# Editing an antibody Fv against UniProt Q58102

The antibody covered a mixed surface of helices, strands and loops on its target, the protein with UniProt accession Q58102. Lysines, arginines and acidic residues lay there among small hydrophobic patches.

Target sequence: LMDVHVLFSGGKDSSLSAVILKKLGYNPHLITINFGVIPSYKLAEETAKILGFKHKVITLDRKIVEKAADMIIEHKYPGPAIQYVHKTVLEILADEYSILADGTRRDDRVPKLSYSEIQSLEMRKNIQYITPLMGFGYKTLRHLASEFFILEEIKSGTKLSSDYEAEIRHILKERGESPEKYFPEHKQTRVVGLKKEI

Starting Fv: VH: EVQLVESGGGLVKPGGSLRLSCAASGFTFSDYYMSWVRQTPEKRLEWVAYISTSGSTIYFPDSVQGRFTISRDNAKNSLYLQMNSLRAEDTAVYYCAREPWYDEEYFDYWGQGTTVTVSS VL: DIVMTQTPLSLSVTPGQPASISCKSSQSLLHYQGRTYLNWYLQKPGQSPQLLIYEVSNRFSGVPDRFSGSGSGTDFTLKISRVEAEDVGVYYCMQSIQWPYTFGGGTKVEIK

Predicted starting complex, target first:
Amino acid sequence: LMDVHVLFSGGKDSSLSAVILKKLGYNPHLITINFGVIPSYKLAEETAKILGFKHKVITLDRKIVEKAADMIIEHKYPGPAIQYVHKTVLEILADEYSILADGTRRDDRVPKLSYSEIQSLEMRKNIQYITPLMGFGYKTLRHLASEFFILEEIKSGTKLSSDYEAEIRHILKERGESPEKYFPEHKQTRVVGLKKEI
Amino acid sequence: EVQLVESGGGLVKPGGSLRLSCAASGFTFSDYYMSWVRQTPEKRLEWVAYISTSGSTIYFPDSVQGRFTISRDNAKNSLYLQMNSLRAEDTAVYYCAREPWYDEEYFDYWGQGTTVTVSS
Amino acid sequence: DIVMTQTPLSLSVTPGQPASISCKSSQSLLHYQGRTYLNWYLQKPGQSPQLLIYEVSNRFSGVPDRFSGSGSGTDFTLKISRVEAEDVGVYYCMQSIQWPYTFGGGTKVEIK
């Protein structure tokens, strides 16, 4: 079995990516990124236990999300900052792991590497970067998720969310900004149970 | 054929209670988020309750928080709205509406509605 | 809460002529991930609301191509290229970018 390291938020997409990779014969290892701002990884740890995959939290330099906050304040829009963080995380992990994956979907816009960016990452770092959901349309992803998962919705930006947004929101507050100006209080989902064995 | 059929509406005095039901058929009920949306006599639409597929996550707007409760029975394909401490401003046609659970954030089908009138 | 403002409040249209309905939101409906959460519904006389357009411009299944949606940010438009008798009713926009979901006040379309 080939080990694959999956960027993992505990949400439906990263969870489904891990399940698909397991079904394809990989051995998934889940990685949740933290930047030392708040303990945003705890729900992802719970979901990893539910899924039954090995999981670890990697703490990266807080300066990465400090720069993301700078970008948001300057550009008044969070998309480029979220893309910057995701690319930086992939670059750093690519120095340590030879097969990386995440939950990027065909219909995602940000964060998402273009085809040429993927080729560049793979060539420069001598790794494989796998996006298992890219080959499936919305209807197929919905069907697959409904076979495996019980989902719960939370508001985006809660301290227990394991995406990049939670820590960036916290930094914006520290700087006297209102994070709600840039990040709507949109719903997010997480996996809270399994309907069938993986 | 997707169907949502509401029942339980009627005339009730202020401060009273009423329980609405919504019977679902033609789809896998447990795969959908459900909401109640009401339409006032002035024809304004207001979202008033949300429940997740399992029933574990529930939201209300401030206007009904603490007075309304929402529940579902996935084995019976049924959605419920318990309305307590009713006020005249709760007079409306109440619709159940389904929302796809997977990244689709709209109400794709609505029931026929049931009328609630709160009057002295 | 996000306030959704529709104009006009009503309009009378000669059959076969175009109609245009405006919806403005009090804040941007564009999520940074790239999706815009603006939807349109039609309530025909005596019926419940039915979905027409989701995410600005996508026609729901079974909706005729004479209906089109456009816009970005805070300003959105629903157009009916050739109004037919069956298009009579009240049109509502709705935002779903954040809780609570909120609706516009409605635009009544009548045949002249």

All structures were computed, and every outcome was a prediction from the modeled interface rather than a measurement. H: and L: mark the antibody's heavy and light chains, and target residues have no prefix. Numbering is sequential along each chain.

## Mutant 1: E to F at position H:104, Q to D at L:33, G to W at L:34

H:E104 rested against Y138, while L:Q33 and L:G34 only grazed the loop at R109. Predicted affinity held roughly steady, and the starting Fv remained the working design.

H:F104 stayed on Y138, L:D33 made a backbone hydrogen bond with V110, and L:W34 covered G79, P80, R109 and V110. Losses elsewhere, including the H:D31 salt bridge to K195, may have offset these gains.

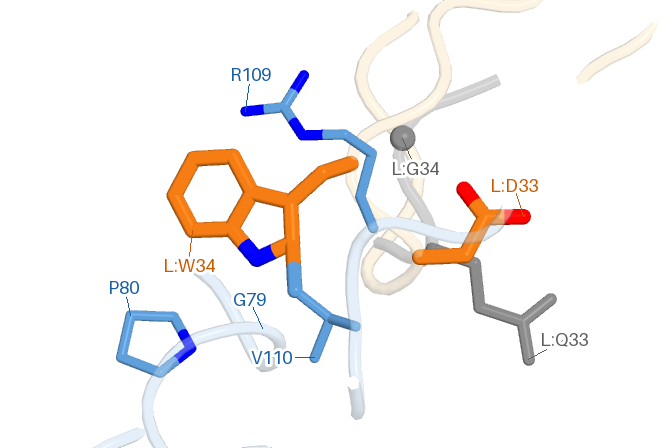
G to W at position L:34 and Q to D at L:33 beside G79, P80, R109 and V110, with old side chains gray, new ones orange and target residues blue. Dashes in these pictures mark polar contacts in a single prediction; only those that persist from model to model count as bonds in the text.

## Mutant 2: W to L at position L:99

L:W99 lay against K155 and K187. The edit was predicted to be neutral and was not kept. Leucine reached both lysines, suggesting that the large ring was dispensable.

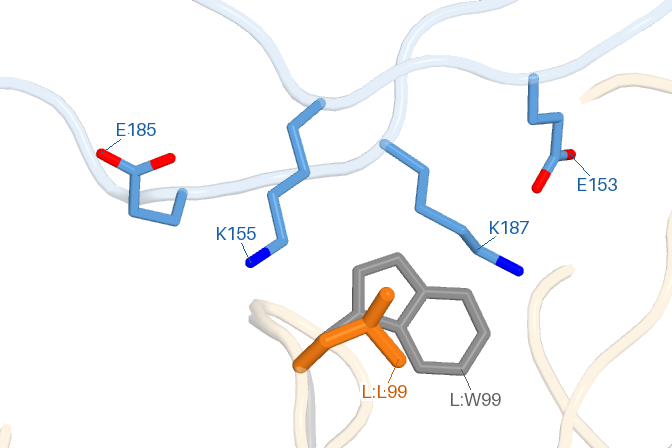
W to L at position L:99, with E153, K155, E185 and K187.

## Mutant 3: D to Y at position H:31, W to L at L:99

H:D31 formed a salt bridge with K195, and L:W99 touched K155 and K187. Predicted affinity probably fell, and the edits were dropped.

The pose was too uncertain to read contacts from. Because the leucine alone had been neutral, suspicion fell on replacing the aspartate with a bulky, uncharged ring.

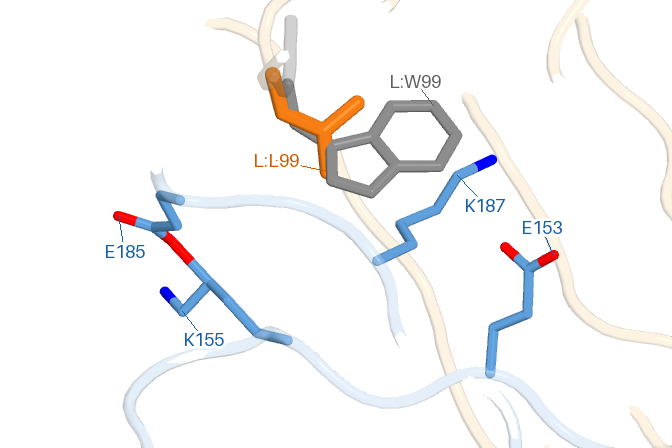
W to L at position L:99, near E153, K155, E185 and K187.

## Mutant 4: L to F at position L:30, E to K at L:55, W to L at L:99

L:L30 touched Y77, L:E55 had no stable target contact, and L:W99 met K155 and K187. This mutant was predicted to bind better and became the working design.

L:F30 reached both Y77 and R109, L:L99 kept K187, and L:R35 gained salt bridges to D107 and D108. L:K55 had no stable partner either, though its charge reversal may have favored that acidic pair from a distance. No edit could be credited alone.

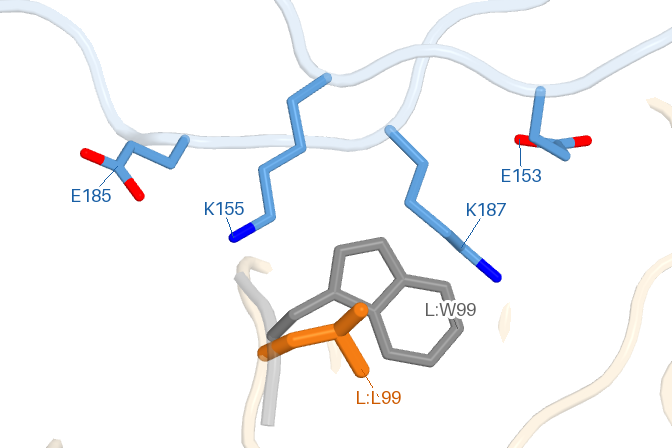
W to L at position L:99, alongside E153, K155, E185 and K187.

## Mutant 5: Y to W at position H:50, S to K at H:54, F to L at L:30

H:Y50 skimmed E153 and K187, H:S54 hydrogen-bonded to E152, and L:F30 touched Y77 and R109. Little change in affinity was predicted, so the working design stood.

H:W50 settled onto E153 and K187, H:K54 traded E152 for I150, and L:L30 retained only Y77. Gains and losses may have balanced.

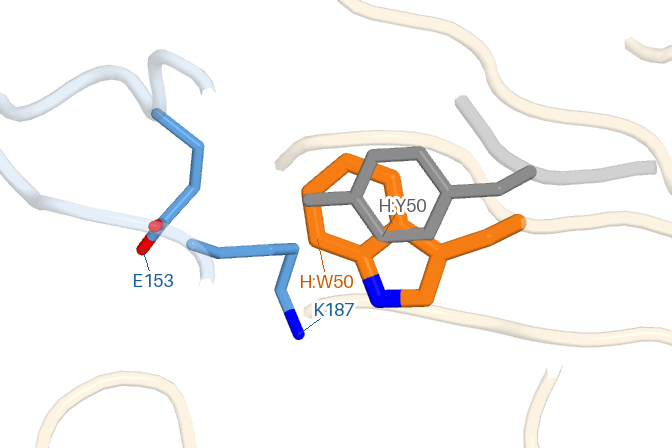
Y to W at position H:50, with E153 and K187.

## Mutant 6: F to L at position L:30, Q to R at L:33

L:F30 contacted Y77 and R109, and L:Q33 shared a backbone hydrogen bond with R109. The pair was predicted to be neutral and was set aside.

L:R33 kept that bond and added a salt bridge to D108, while L:L30 lost R109. The cost of stripping water from charged groups may have limited the bridge's value.

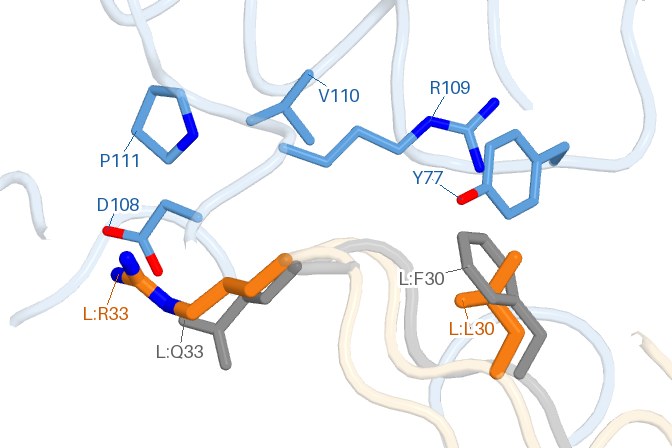
Q to R at position L:33 and F to L at L:30, with Y77, D108 and R109.

## Mutant 7: Y to V at position H:59, W to V at H:101, Y to N at L:32, Y to Q at L:37, I to Q at L:97

H:Y59 touched K155, and H:W101 lay on A145, S146 and L151. L:Y32 nestled among Y77, P78, I82 and F183 and hydrogen-bonded to E165. L:Y37 and L:I97 bonded to H186, the latter also touching P184. Predicted affinity fell, and the edits were discarded.

H:V59 kept K155 and L:Q97 kept P184, but H:V101 held only L151 and L:Q37 lost steady contact. L:N32 exchanged its hydrophobic neighbors for hydrogen bonds to D163 and E165. Lost aromatic packing was the likely collective cost.

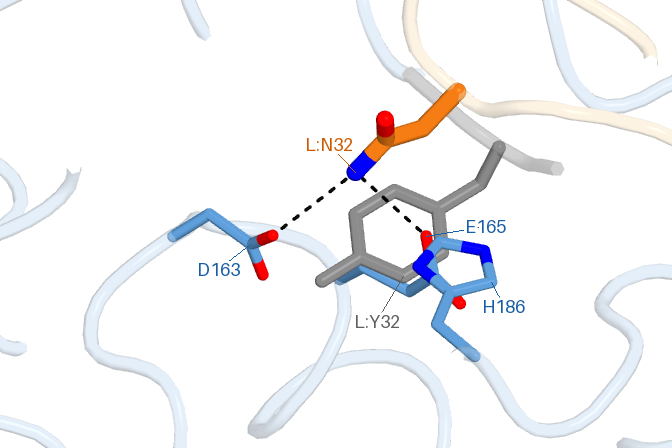
Y to N at position L:32 near D163, E165 and H186, with the old binder overlaid on the new pose.

## Mutant 8: S to N at position H:35, Y to W at H:50, S to R at H:54, D to E at H:103, F to L at L:30

H:S35 had no stable partner, H:Y50 grazed E153 and K187, and H:S54 bonded to E152. H:D103 formed salt bridges with K12 and R105, and L:F30 touched Y77 and R109. The edits were expected to enhance affinity and were all carried forward.

H:W50 pressed against E153 and K187, H:R54 met I150, and H:E105 gained a salt bridge to K187. H:E103 kept its bridges and leaned on K12, although close to the acidic D13. H:N35 and L:L30 made little contact. Since mutant 5 shared the H:50 and L:30 edits without a gain, the difference probably involved H:35, H:54 or H:103.

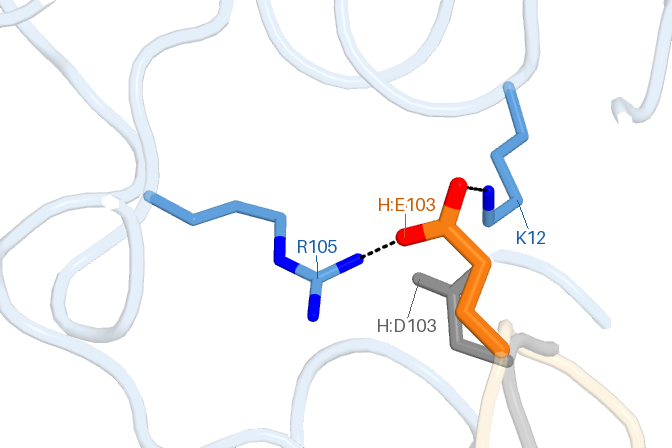
D to E at position H:103, with K12 and R105.

## Mutant 9: W to E at position H:101, E to H at H:105, Q to N at L:98

H:W101 spanned K12, R142, A145, S146 and L151. H:E105 bonded to H186 and paired with K187, while L:Q98 brushed P184 through H186. Predicted affinity fell sharply, and nothing was kept.

H:E101 retained only L151, and H:H105 touched K187 without a salt bridge. These losses probably outweighed the closer fit of L:N98 to P184 and E185.

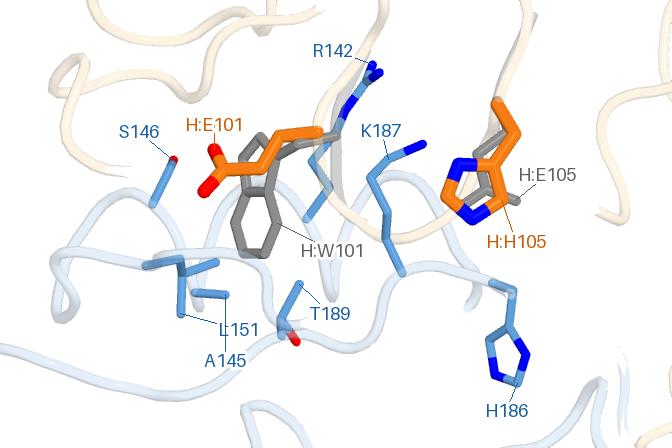
W to E at position H:101 and E to H at H:105, with R142, A145, L151, H186 and K187.

## Mutant 10: Y to E at position H:102, E to Q at H:103

H:Y102 sat among K12, R105, L141, R142 and A145 and hydrogen-bonded to D13. H:E103 bridged K12 and R105, also near D13. Predicted affinity rose greatly, making this the working design.

H:E102 took over the K12 salt bridge, hydrogen-bonded to T189 and made a backbone hydrogen bond with Y138. H:Q103 bonded to R105, and H:D31 and H:P100 gained backbone hydrogen bonds with R142. Moving the charge one position plausibly preserved attraction to K12 while easing repulsion from D13.

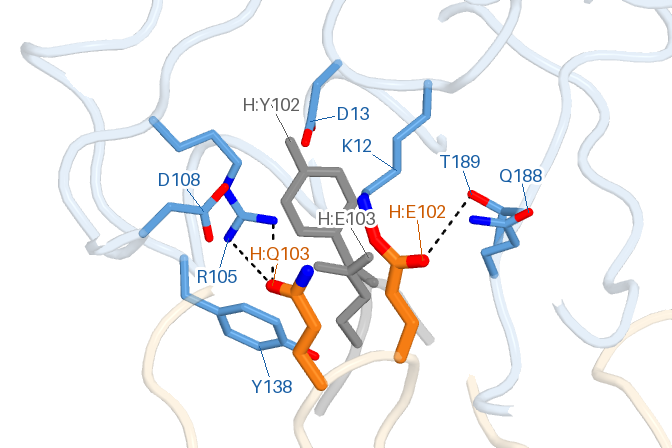
Y to E at position H:102 and E to Q at H:103, with K12, D13, R105, Y138 and T189.

## Mutant 11: S to N at position H:52, E to F at H:102, Q to E at H:103

H:S52 scarcely reached E153, H:E102 engaged K12, Y138 and T189, and H:Q103 bonded to R105. The combination was predicted to be neutral and was not adopted.

H:N52 hydrogen-bonded to E153, H:F102 lay among K12, R105, Y138, L141 and R142, and H:E103 again bridged K12 and R105 near D13. The new contacts may have compensated for that repulsion and for lost backbone bonds with R142.

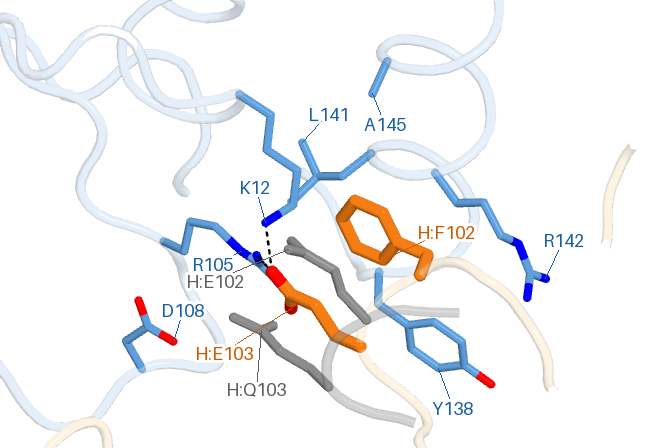
E to F at position H:102 and Q to E at H:103, with K12, R105, Y138, L141 and R142.

## Mutant 12: W to Q at position H:50, Q to W at H:103, Q to N at L:98

H:W50 covered E153 and K187, H:Q103 bonded to R105, and L:Q98 bonded to the E185 backbone. Predicted to bind far worse, this mutant was discarded.

H:Q50 lost steady contact, H:W103 lay against H186, and L:N98 touched P184. Each position had lost its earlier partners, so any of them could have contributed.

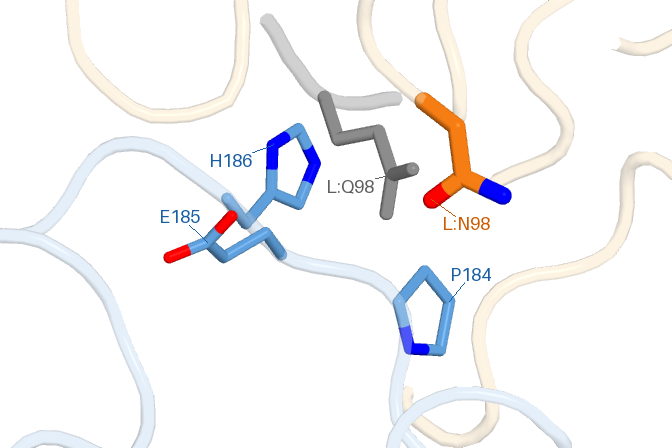
Q to N at position L:98, with P184, E185 and H186.

## Mutant 13: T to K at position H:57, E to Y at H:104

H:T57 lightly touched E152 and E153, and H:E104 rested on Y138. The edits were expected to reduce affinity substantially and were dropped.

H:K57 gained a salt bridge to E152 and H:Y104 stayed on Y138, so their own contacts did not explain the drop. A ring at H:104 had also been tolerated in mutant 1. The loop may have shifted, since H:D31 and H:P100 lost their bonds with R142 and H:E102 approached D13.

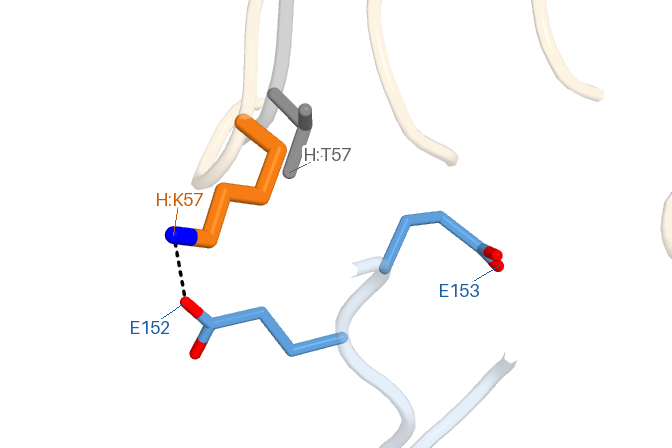
T to K at position H:57, with E152 and E153.

## Mutant 14: E to Y at position H:102, Q to D at H:103, L to F at L:30

H:E102 engaged K12, Y138 and T189, H:Q103 bonded to R105, and L:L30 touched Y77. Predicted affinity fell steeply, leaving the working design unchanged.

H:Y102 recovered its earlier contacts, H:D103 bridged K12 and R105 near D13, and the backbone bonds with R142 disappeared. L:F30 simply stayed on Y77, so the heavy-chain pair, nearly a reversal of mutant 10, was the likelier cause.

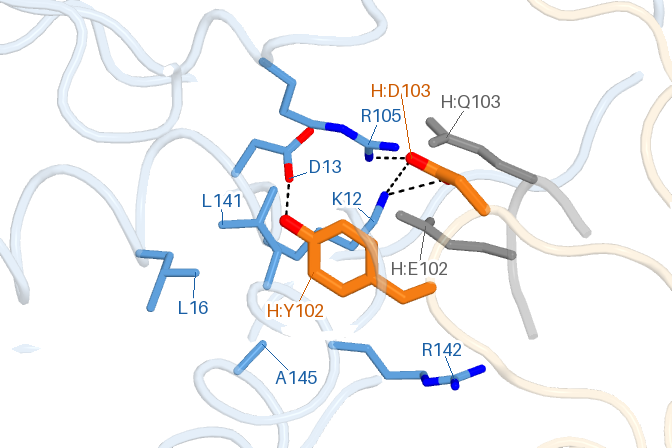
E to Y at position H:102 and Q to D at H:103, with K12, D13, R105, L141 and R142.

## The resulting design and what the target favored

Mutant 10 was the overall best and was predicted to bind far better than the start. It carried the new residues H:N35, H:W50, H:R54, H:E102, H:Q103, L:K55 and L:L99.

Final Fv: VH: EVQLVESGGGLVKPGGSLRLSCAASGFTFSDYYMNWVRQTPEKRLEWVAWISTRGSTIYFPDSVQGRFTISRDNAKNSLYLQMNSLRAEDTAVYYCAREPWEQEEYFDYWGQGTTVTVSS VL: DIVMTQTPLSLSVTPGQPASISCKSSQSLLHYQGRTYLNWYLQKPGQSPQLLIYKVSNRFSGVPDRFSGSGSGTDFTLKISRVEAEDVGVYYCMQSIQLPYTFGGGTKVEIK

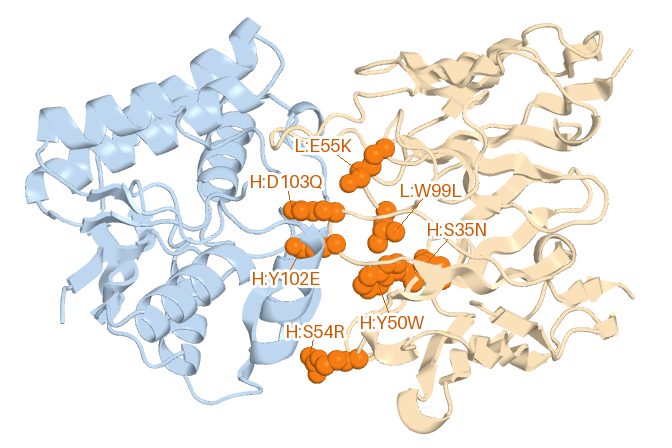
The final complex, with the target pale blue, the binder pale orange and side chains differing from the start as orange spheres.

The predictions favored an interface centered on the third heavy-chain loop: tryptophan at H:101 against R142 and L151, glutamate at H:102 for K12, neutral glutamine at H:103 for R105, and glutamate at H:105 for H186 and K187. Phenylalanine at H:102 with glutamate at H:103 did about as well when accompanied by H:N52.

Around that loop, the favored designs kept aromatic side chains at H:50 against E153 and K187, at L:32 against P78, I82 and F183, and at L:37 against H186. Leucine sufficed at L:30 and L:99.

Mostly through grouped edits, the predictions argued against shrinking those aromatic anchors, placing an acid near D13 without compensation, or adding a salt bridge at the expense of existing backbone hydrogen bonds.